User: The target is shikimate kinase from Sphingomonas sp.: MTAQNGTAKSPPDRPIVLVGFMAAGKSRIGRILAERLKLRFVDSDRLIEQSYGMPIPRIFEDHGEAEFRKAERETISQLLSQEPQVIAVGGGAFIDELTRDALNRGACTVWLDAPFELVMERLGRSNARPLATGKSETELRALWNDRRQYYAEAQVRIDVAEPNQARIIGQIIGKLRQASQR

The starting minibinder is: QDDEEILEYIEVYVDAAFRAWRAGNFDAFIDLLEYAEDYIDDGDEEDRERFREYYLRPFRERLEEAELRELLEQ

A model of the two together, with the target as the first chain:
């Protein structure tokens, strides 16, 4: 019989995680989004480097990729247990099944979906040829396509083909509000 | 001081990315380039343009040169 009065928008009660292929703007968009929502922004890769005291390529050389992926999962698990914040994760994080499952259970996951052509523009120059051509471009496009299958498991998809930051931020916020109303 | 440290990290990432590309490890190649790009996402547009001009362009030229050299050796 008692009506529930929920008239004010609620602050996010879960972390917001940005996933996507490289050059999708995860860190840049993440910082702006966090500022708008008055949340902290964290880049999981920077925390991993801080934990080891060395850049990630050195971690790979000294400890191996499997060790890095384990550290990545542990860092993300710790971040998900904290107060809600905006988290950017590396492009390979969502490919790992254990990490992807933890992110989808513990956060609102947002895929910044960039077309391959935008990715190549960000790597080279707007009027230059893609970073690689021929066989290398074919392999990169195949990787981009393959990774999209995993990013598509994110809860929210934002098309960033036209990189207008204000529009992208507004779309994220709108989608987050729709998801929380469900 | 901060410029020299950033430069050293970016060079480490870009060099590692080129080695991954030569080894055919395109997963690592893309991830390593993303790590390098993330250092410029903290800066303003001038820093982003400086990163692209001084680090990504020479890296792209290294890749194109390597692909051309490989073709000419056939």
């Amino acid at each position: 019989m008692t009506a529930q009065n929920g008239t004010a928008k609620s602050p996010p009660d879960r972390p917001i995680v940005l996933v996507g292929f490289m050059a999708a703007g995860k860190s840049r968009i993440g910082r702006i989004l966090a500022e708008r929502l008055k949340l902290r922004f964290v880049d999981s890769d920077r925390l991993i480097e801080q934990s080891y005291g060395m850049p990630i390529p050195r971690i790979f050389e000294d400890h191996g990729e499997a060790e890095f992926r384990k550290a990545e999962r542990e860092t993300i698990s710790q971040l998900l247990s904290q107060e809600p914040q905006v988290i950017a994760v590396g492009g390979g994080a969502f490919i790992d099944e254990l990490t992807r499952d933890a992110l989808n259970r513990g956060a609102c996951t947002v895929w910044l979906d960039a077309p391959f052509e935008l990715v190549m523009e960000r790597l080279g120059r707007s009027n230059a040829r893609p970073l690689a051509t021929g066989k290398s471009e074919t392999e990169l496009r195949a990787l981009w396509n393959d990774r999209r299958q995993y990013y598509a498991e994110a809860q929210v998809r934002i098309d960033v083909a036209e990189p207008n930051q204000a529009r992208i931020i507004g779309q994220i916020i709108g989608k987050l509000r729709q998801a929380s109303q469900r | 001081q901060d410029d020299e440290e950033i430069l050293e990290y970016i060079e480490v990432y870009v060099d590692a990315a080129f080695r991954a590309w030569r080894a055919g490890n395109f997963d690592a190649f893309i991830d390593l380039l993303e790590y390098a790009e993330d250092y410029i996402d903290d800066g303003d547009e001038e820093d982003r343009e400086r990163f692209r001009e001084y680090y990504l362009r020479p890296f792209r030229e290294r890749l194109e040169e390597a692909e051309l050299r490989e073709l000419l050796e056939q």

Expert: All structures and shifts in binding discussed here come from prediction, not measurement.

User: The first design is R52L/L63N, both in the binder's helix 3. R52 sits near the like charges of target R122 and R125, and L63 rests on target L131. What happens?

Expert: Predicted affinity is about the same, so the starting binder stays as the parent. L52 finds no lasting partner and N63 only grazes L131. Relief from repulsion may offset the lost hydrophobic contact, or neither may matter much.

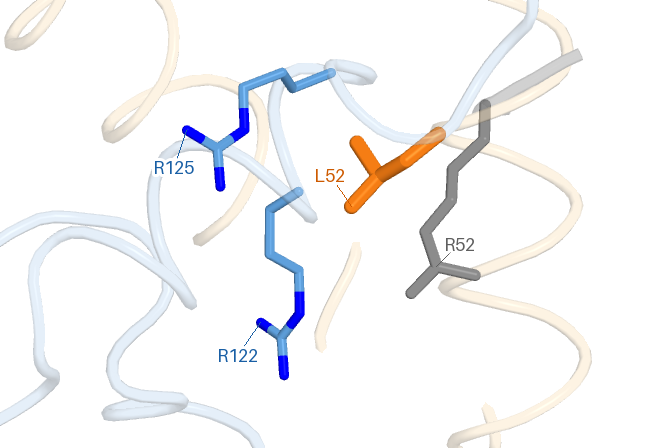
R52L near target R122 and R125, with the old side chain gray, the new one orange and target residues blue. Throughout, dashed lines are the polar contacts of just the one model drawn; a bond that most other predictions lack is treated as absent in the text.

User: What about Y13I/F26H? Y13 in helix 1 hydrogen-bonds to target E49 and lies on P55 and P57, while F26 in helix 2 touches target E139.

Expert: Predicted affinity hardly moves, and the parent stays. I13 keeps only P57, and H26 still meets E139. New hydrogen bonds elsewhere, including binder N25 to target E65, may compensate.

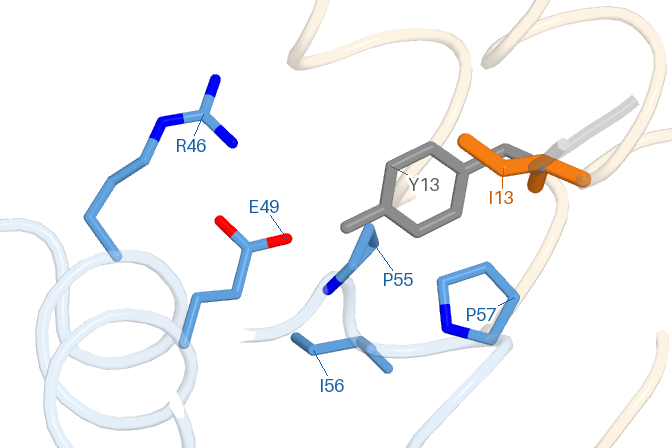
Y13I with target R46, E49, P55, I56 and P57.

User: And Y9M/I30Y? Y9 in helix 1 lies on target P55, and I30 in helix 2 nestles against target F21, M22, L140 and L143.

Expert: Predicted affinity is lower, so both are dropped. The binder's placement is too uncertain to read new contacts. A hydroxyl may suit that hydrophobic patch poorly, or the proline may favor a ring at position 9.

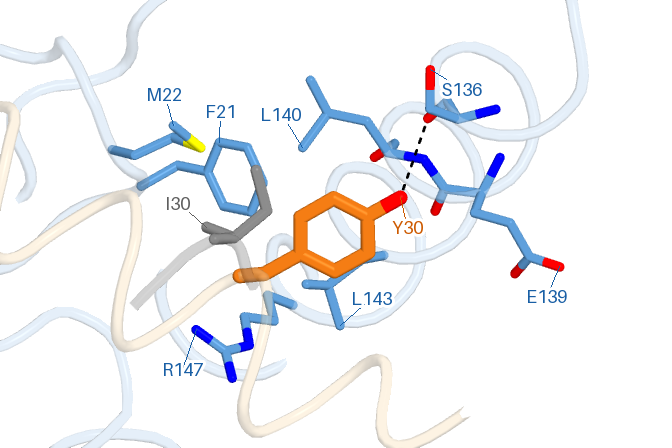
I30Y with target F21, M22, S136, E139, L140, L143 and R147.

User: How does Y9W/D38G fare? Y9 contacts target P55, and D38 in helix 2 is close to another acid, target D43.

Expert: This design has higher predicted affinity and becomes the parent. W9 spreads across target E49, G53, M54 and P55, while G38 just brushes target R46. The broader ring and the removal of repulsion could each help.

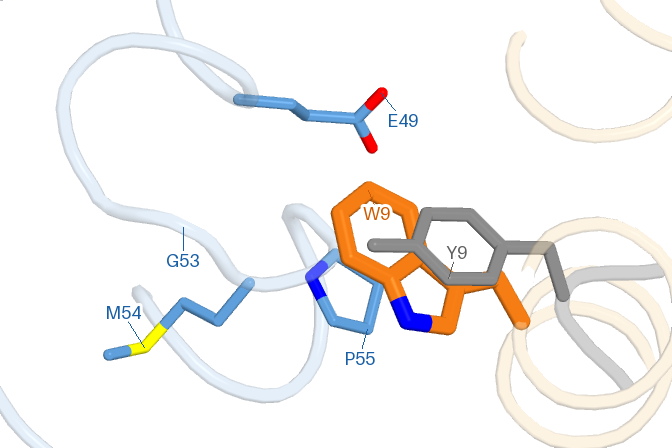
Y9W with target E49, G53, M54 and P55.

User: Next is L32W/Y35W/E67R. In helix 2, L32 touches target P57 and Y35 lies on target D45 and I56. E67 in helix 3 skims target P130, L131 and T133.

Expert: Predicted affinity is lower, and the parent is retained. No reliable binding arrangement emerges. Two tryptophans a turn apart might crowd this surface, though the charge reversal could also contribute.

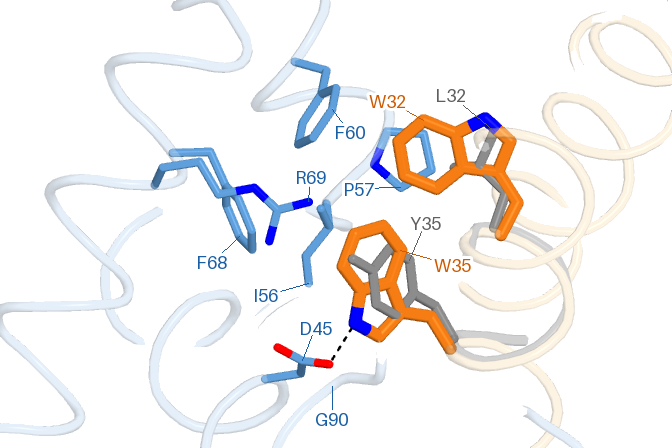
Y35W and L32W with target D45, I56, P57, F60, F68, R69 and G90.

User: What of D31S/R60N? D31 in helix 2 forms salt bridges with target R69 and R147. R60 in helix 3 hydrogen-bonds to the backbone of target G124, near the like charge of R129.

Expert: Predicted affinity is essentially unchanged, so neither is kept. S31 hydrogen-bonds to R147, and N60 to target R125 and the L123 backbone. Neutral polar groups seem able to stand in for this pair of charges.

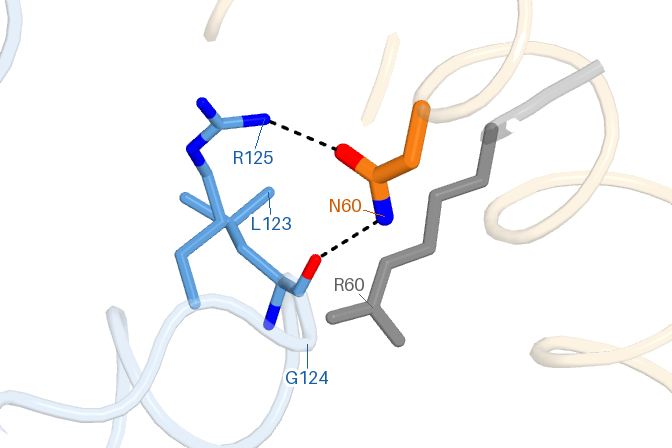
R60N with target L123, G124 and R125, the old binder laid onto the new pose.

User: And R60Y/E67L? Again R60 bonds to the target's G124 backbone, and E67 lightly touches P130, L131 and T133.

Expert: The pair gives lower predicted affinity and is set aside. Y60 leans on target L123, and L67 on L131 and S136. That packing may not repay the lost backbone hydrogen bond, a kind of contact asparagine preserved.

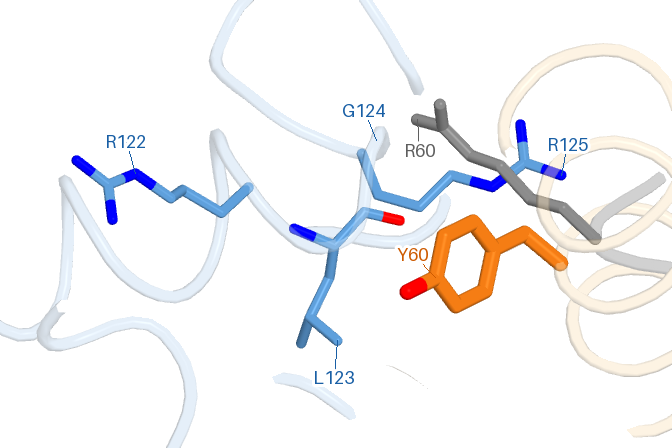
R60Y with target R122, L123, G124 and R125, the old binder laid onto the new pose.

User: What does W21M/D27Y do? W21 in helix 1 covers target L131 and S136. D27 in helix 2 touches target L143 and pairs with R147.

Expert: Predicted affinity is lower, leaving the parent in place. The model settles on no dependable pose. Losing the large ring, the salt bridge or both could be responsible.

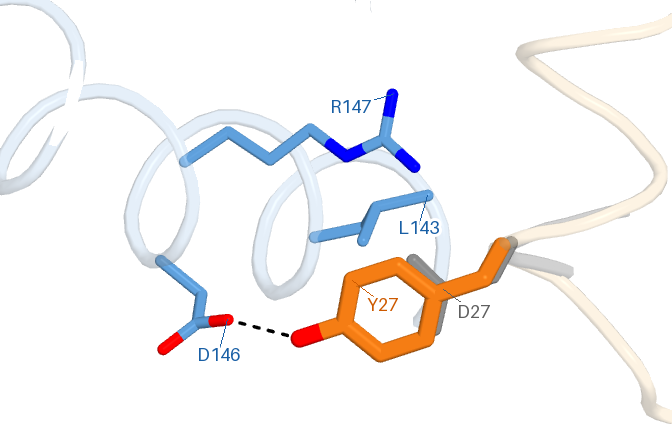
D27Y with target L143, D146 and R147.

User: How about F26M/I30W? F26 meets target E139, and I30 sits against target F21, M22, L140 and L143.

Expert: The design is level with the parent in predicted affinity and is not adopted. M26 keeps E139, and W30 keeps M22, L140 and L143 but loses F21. Since tryptophan fits, size alone is unlikely to explain the earlier result with I30Y.

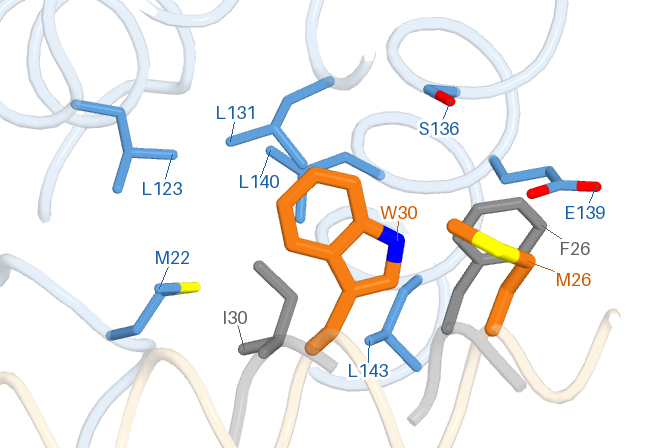
I30W and F26M with target M22, L123, L131, S136, E139, L140 and L143.

User: Now A28L/E34D, in helix 2. A28 has no regular contact with the target. E34 touches target M22 and G90, forms a salt bridge with K26 and hydrogen-bonds to the G91 backbone.

Expert: Predicted affinity is much higher, making this the new parent. L28 reaches target F60. D34 keeps the M22, K26 and G91 contacts, though it leaves G90 and sits near the like charge of target D45. Leucine plausibly buries more hydrophobic surface, and the shorter acid may hold its bonds at less cost in flexibility. Their separate shares are unknown.

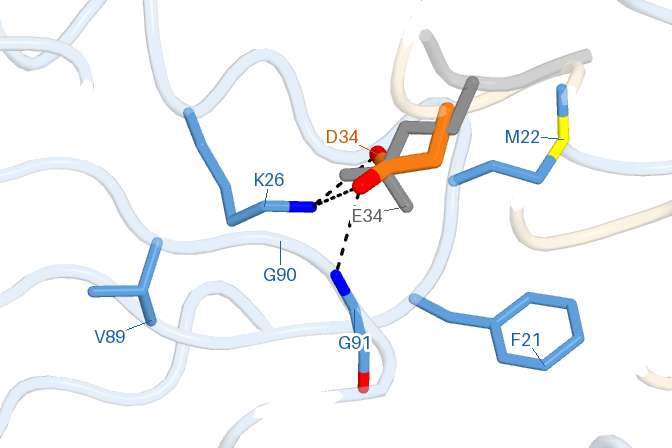
E34D with target F21, M22, K26, V89, G90 and G91.

User: What follows from L32F/E70F? L32 rests on target P57, and E70 in helix 3 has no consistent target partner.

Expert: The result is lower predicted affinity, so the parent stands. F32 touches both P57 and target F60, while F70 stays unengaged. The contacts don't explain the decline, though both designs with a ring at position 32 fare worse.

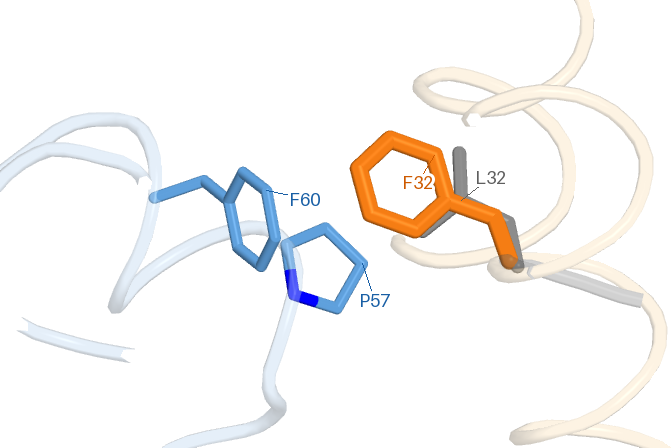
L32F with target P57 and F60.

User: And W21T/G43V? W21 now spans target L131, A132, S136 and L140. G43, in the loop after helix 2, grazes target R28.

Expert: Predicted affinity is lower here, and neither is carried forward. Neither T21 nor V43 holds on to the target. Threonine is probably too short to replace the ring, and valine may strain a loop that suits glycine.

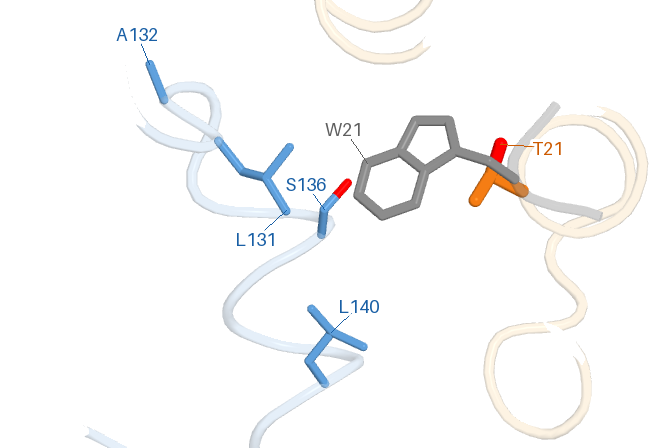
W21T with target L131, A132, S136 and L140.

User: What about V14I/F18M/D42S? V14 and F18 in helix 1 make no sustained target contact, and D42 in the loop only brushes target R28.

Expert: With these, predicted affinity is higher, and the design takes over as parent. I14 and M18 remain off the interface, while S42 makes a backbone hydrogen bond with target R31. Binder G38 gains one with target R46. Altered internal packing or loop shape may seat the binder better, but no single change can be credited.

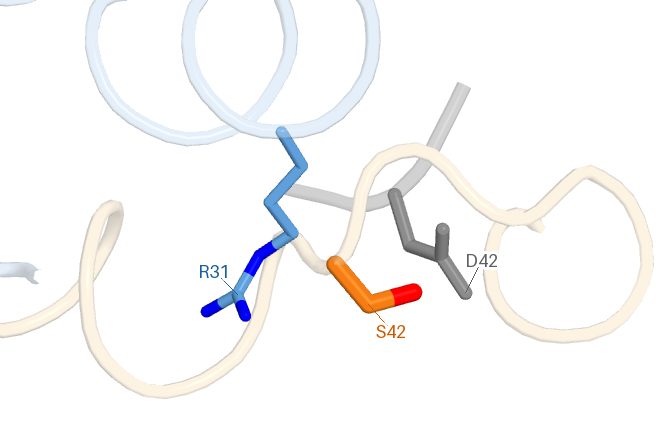
D42S with target R31.

User: How does W21S/Y35W do? In this parent W21 touches target S136. Y35 lies on target D45, I56 and F68, with a backbone hydrogen bond to R46.

Expert: Predicted affinity is far lower, so both are discarded. S21 loses touch with the target. W35 adds contact with target F60 and a hydrogen bond to D45 but loses the R46 bond, and binder D27 parts from target R147. Losing the ring at 21 or enlarging the one at 35 may shift the binder.

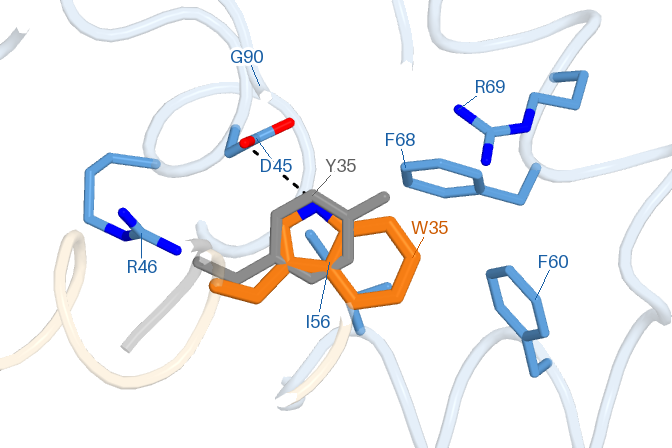
Y35W with target D45, R46, I56, F60, F68, R69 and G90.

User: And Y13F/Y35E/R60M? Y13 hydrogen-bonds to target R46 and E49 over P55 and P57, and Y35 is as just described. R60 bonds to the backbone of target E121 and R122 and touches L123 and G124.

Expert: Much lower predicted affinity leaves the parent unchanged. F13 lies on target P55, I56 and P57 without hydrogen bonds, and M60 keeps only L123. E35 loses F68 and the R46 bond and puts an acid beside target D45. That repulsion and the lost bonds at 60 are likelier causes than Y13F, since Y13I was tolerated in an earlier parent.

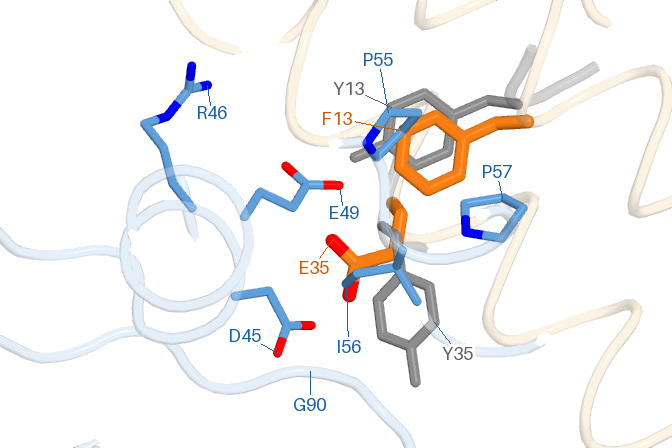
Y35E and Y13F with target D45, R46, E49, P55, I56, P57 and G90.

User: Which design is best overall?

Expert: It carries Y9W/V14I/F18M/A28L/E34D/D38G/D42S, with a confidently modelled interface and far higher predicted affinity than the start.

Its sequence is: QDDEEILEWIEVYIDAAMRAWRAGNFDLFIDLLDYAEGYIDSGDEEDRERFREYYLRPFRERLEEAELRELLEQ

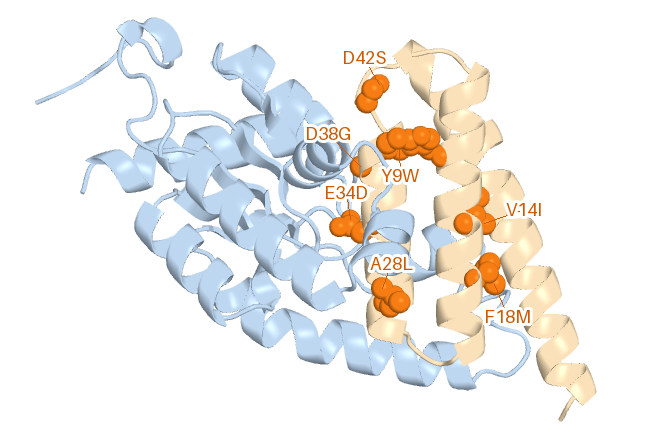
The final complex, with the target pale blue, the binder pale orange and side chains that differ from the start as orange spheres.

User: What does this target want from a binder?

Expert: The predictions favor hydrophobic packing interspersed with well-placed polar groups, although changes always came in combination, so individual roles are inferred.

In the binder's helix 1, they favor a broad ring at 9 over target M54 and P55, and tryptophan at 21 by target S136. In helix 2, they favor leucine at 28 against target F60, leucine at 32 on P57, a hydrophobic residue at 30 by M22, L140 and L143, and tyrosine at 35 against I56 and F68. The preferred polar groups are a short acid at 34 for target K26 and the G91 backbone, an acid at 27 for R147, and a hydrogen-bond donor at 60 for the target backbone from E121 to G124. Small neutral residues suit binder positions 38 and 42, while 13, 26 and 31 appear more forgiving.

The predictions argue against shrinking binder W21, putting rings at 32, replacing Y35 with tryptophan or an acid, and using tyrosine or methionine at 60. Added bulk or hydrophobic contact does not by itself ensure higher predicted affinity.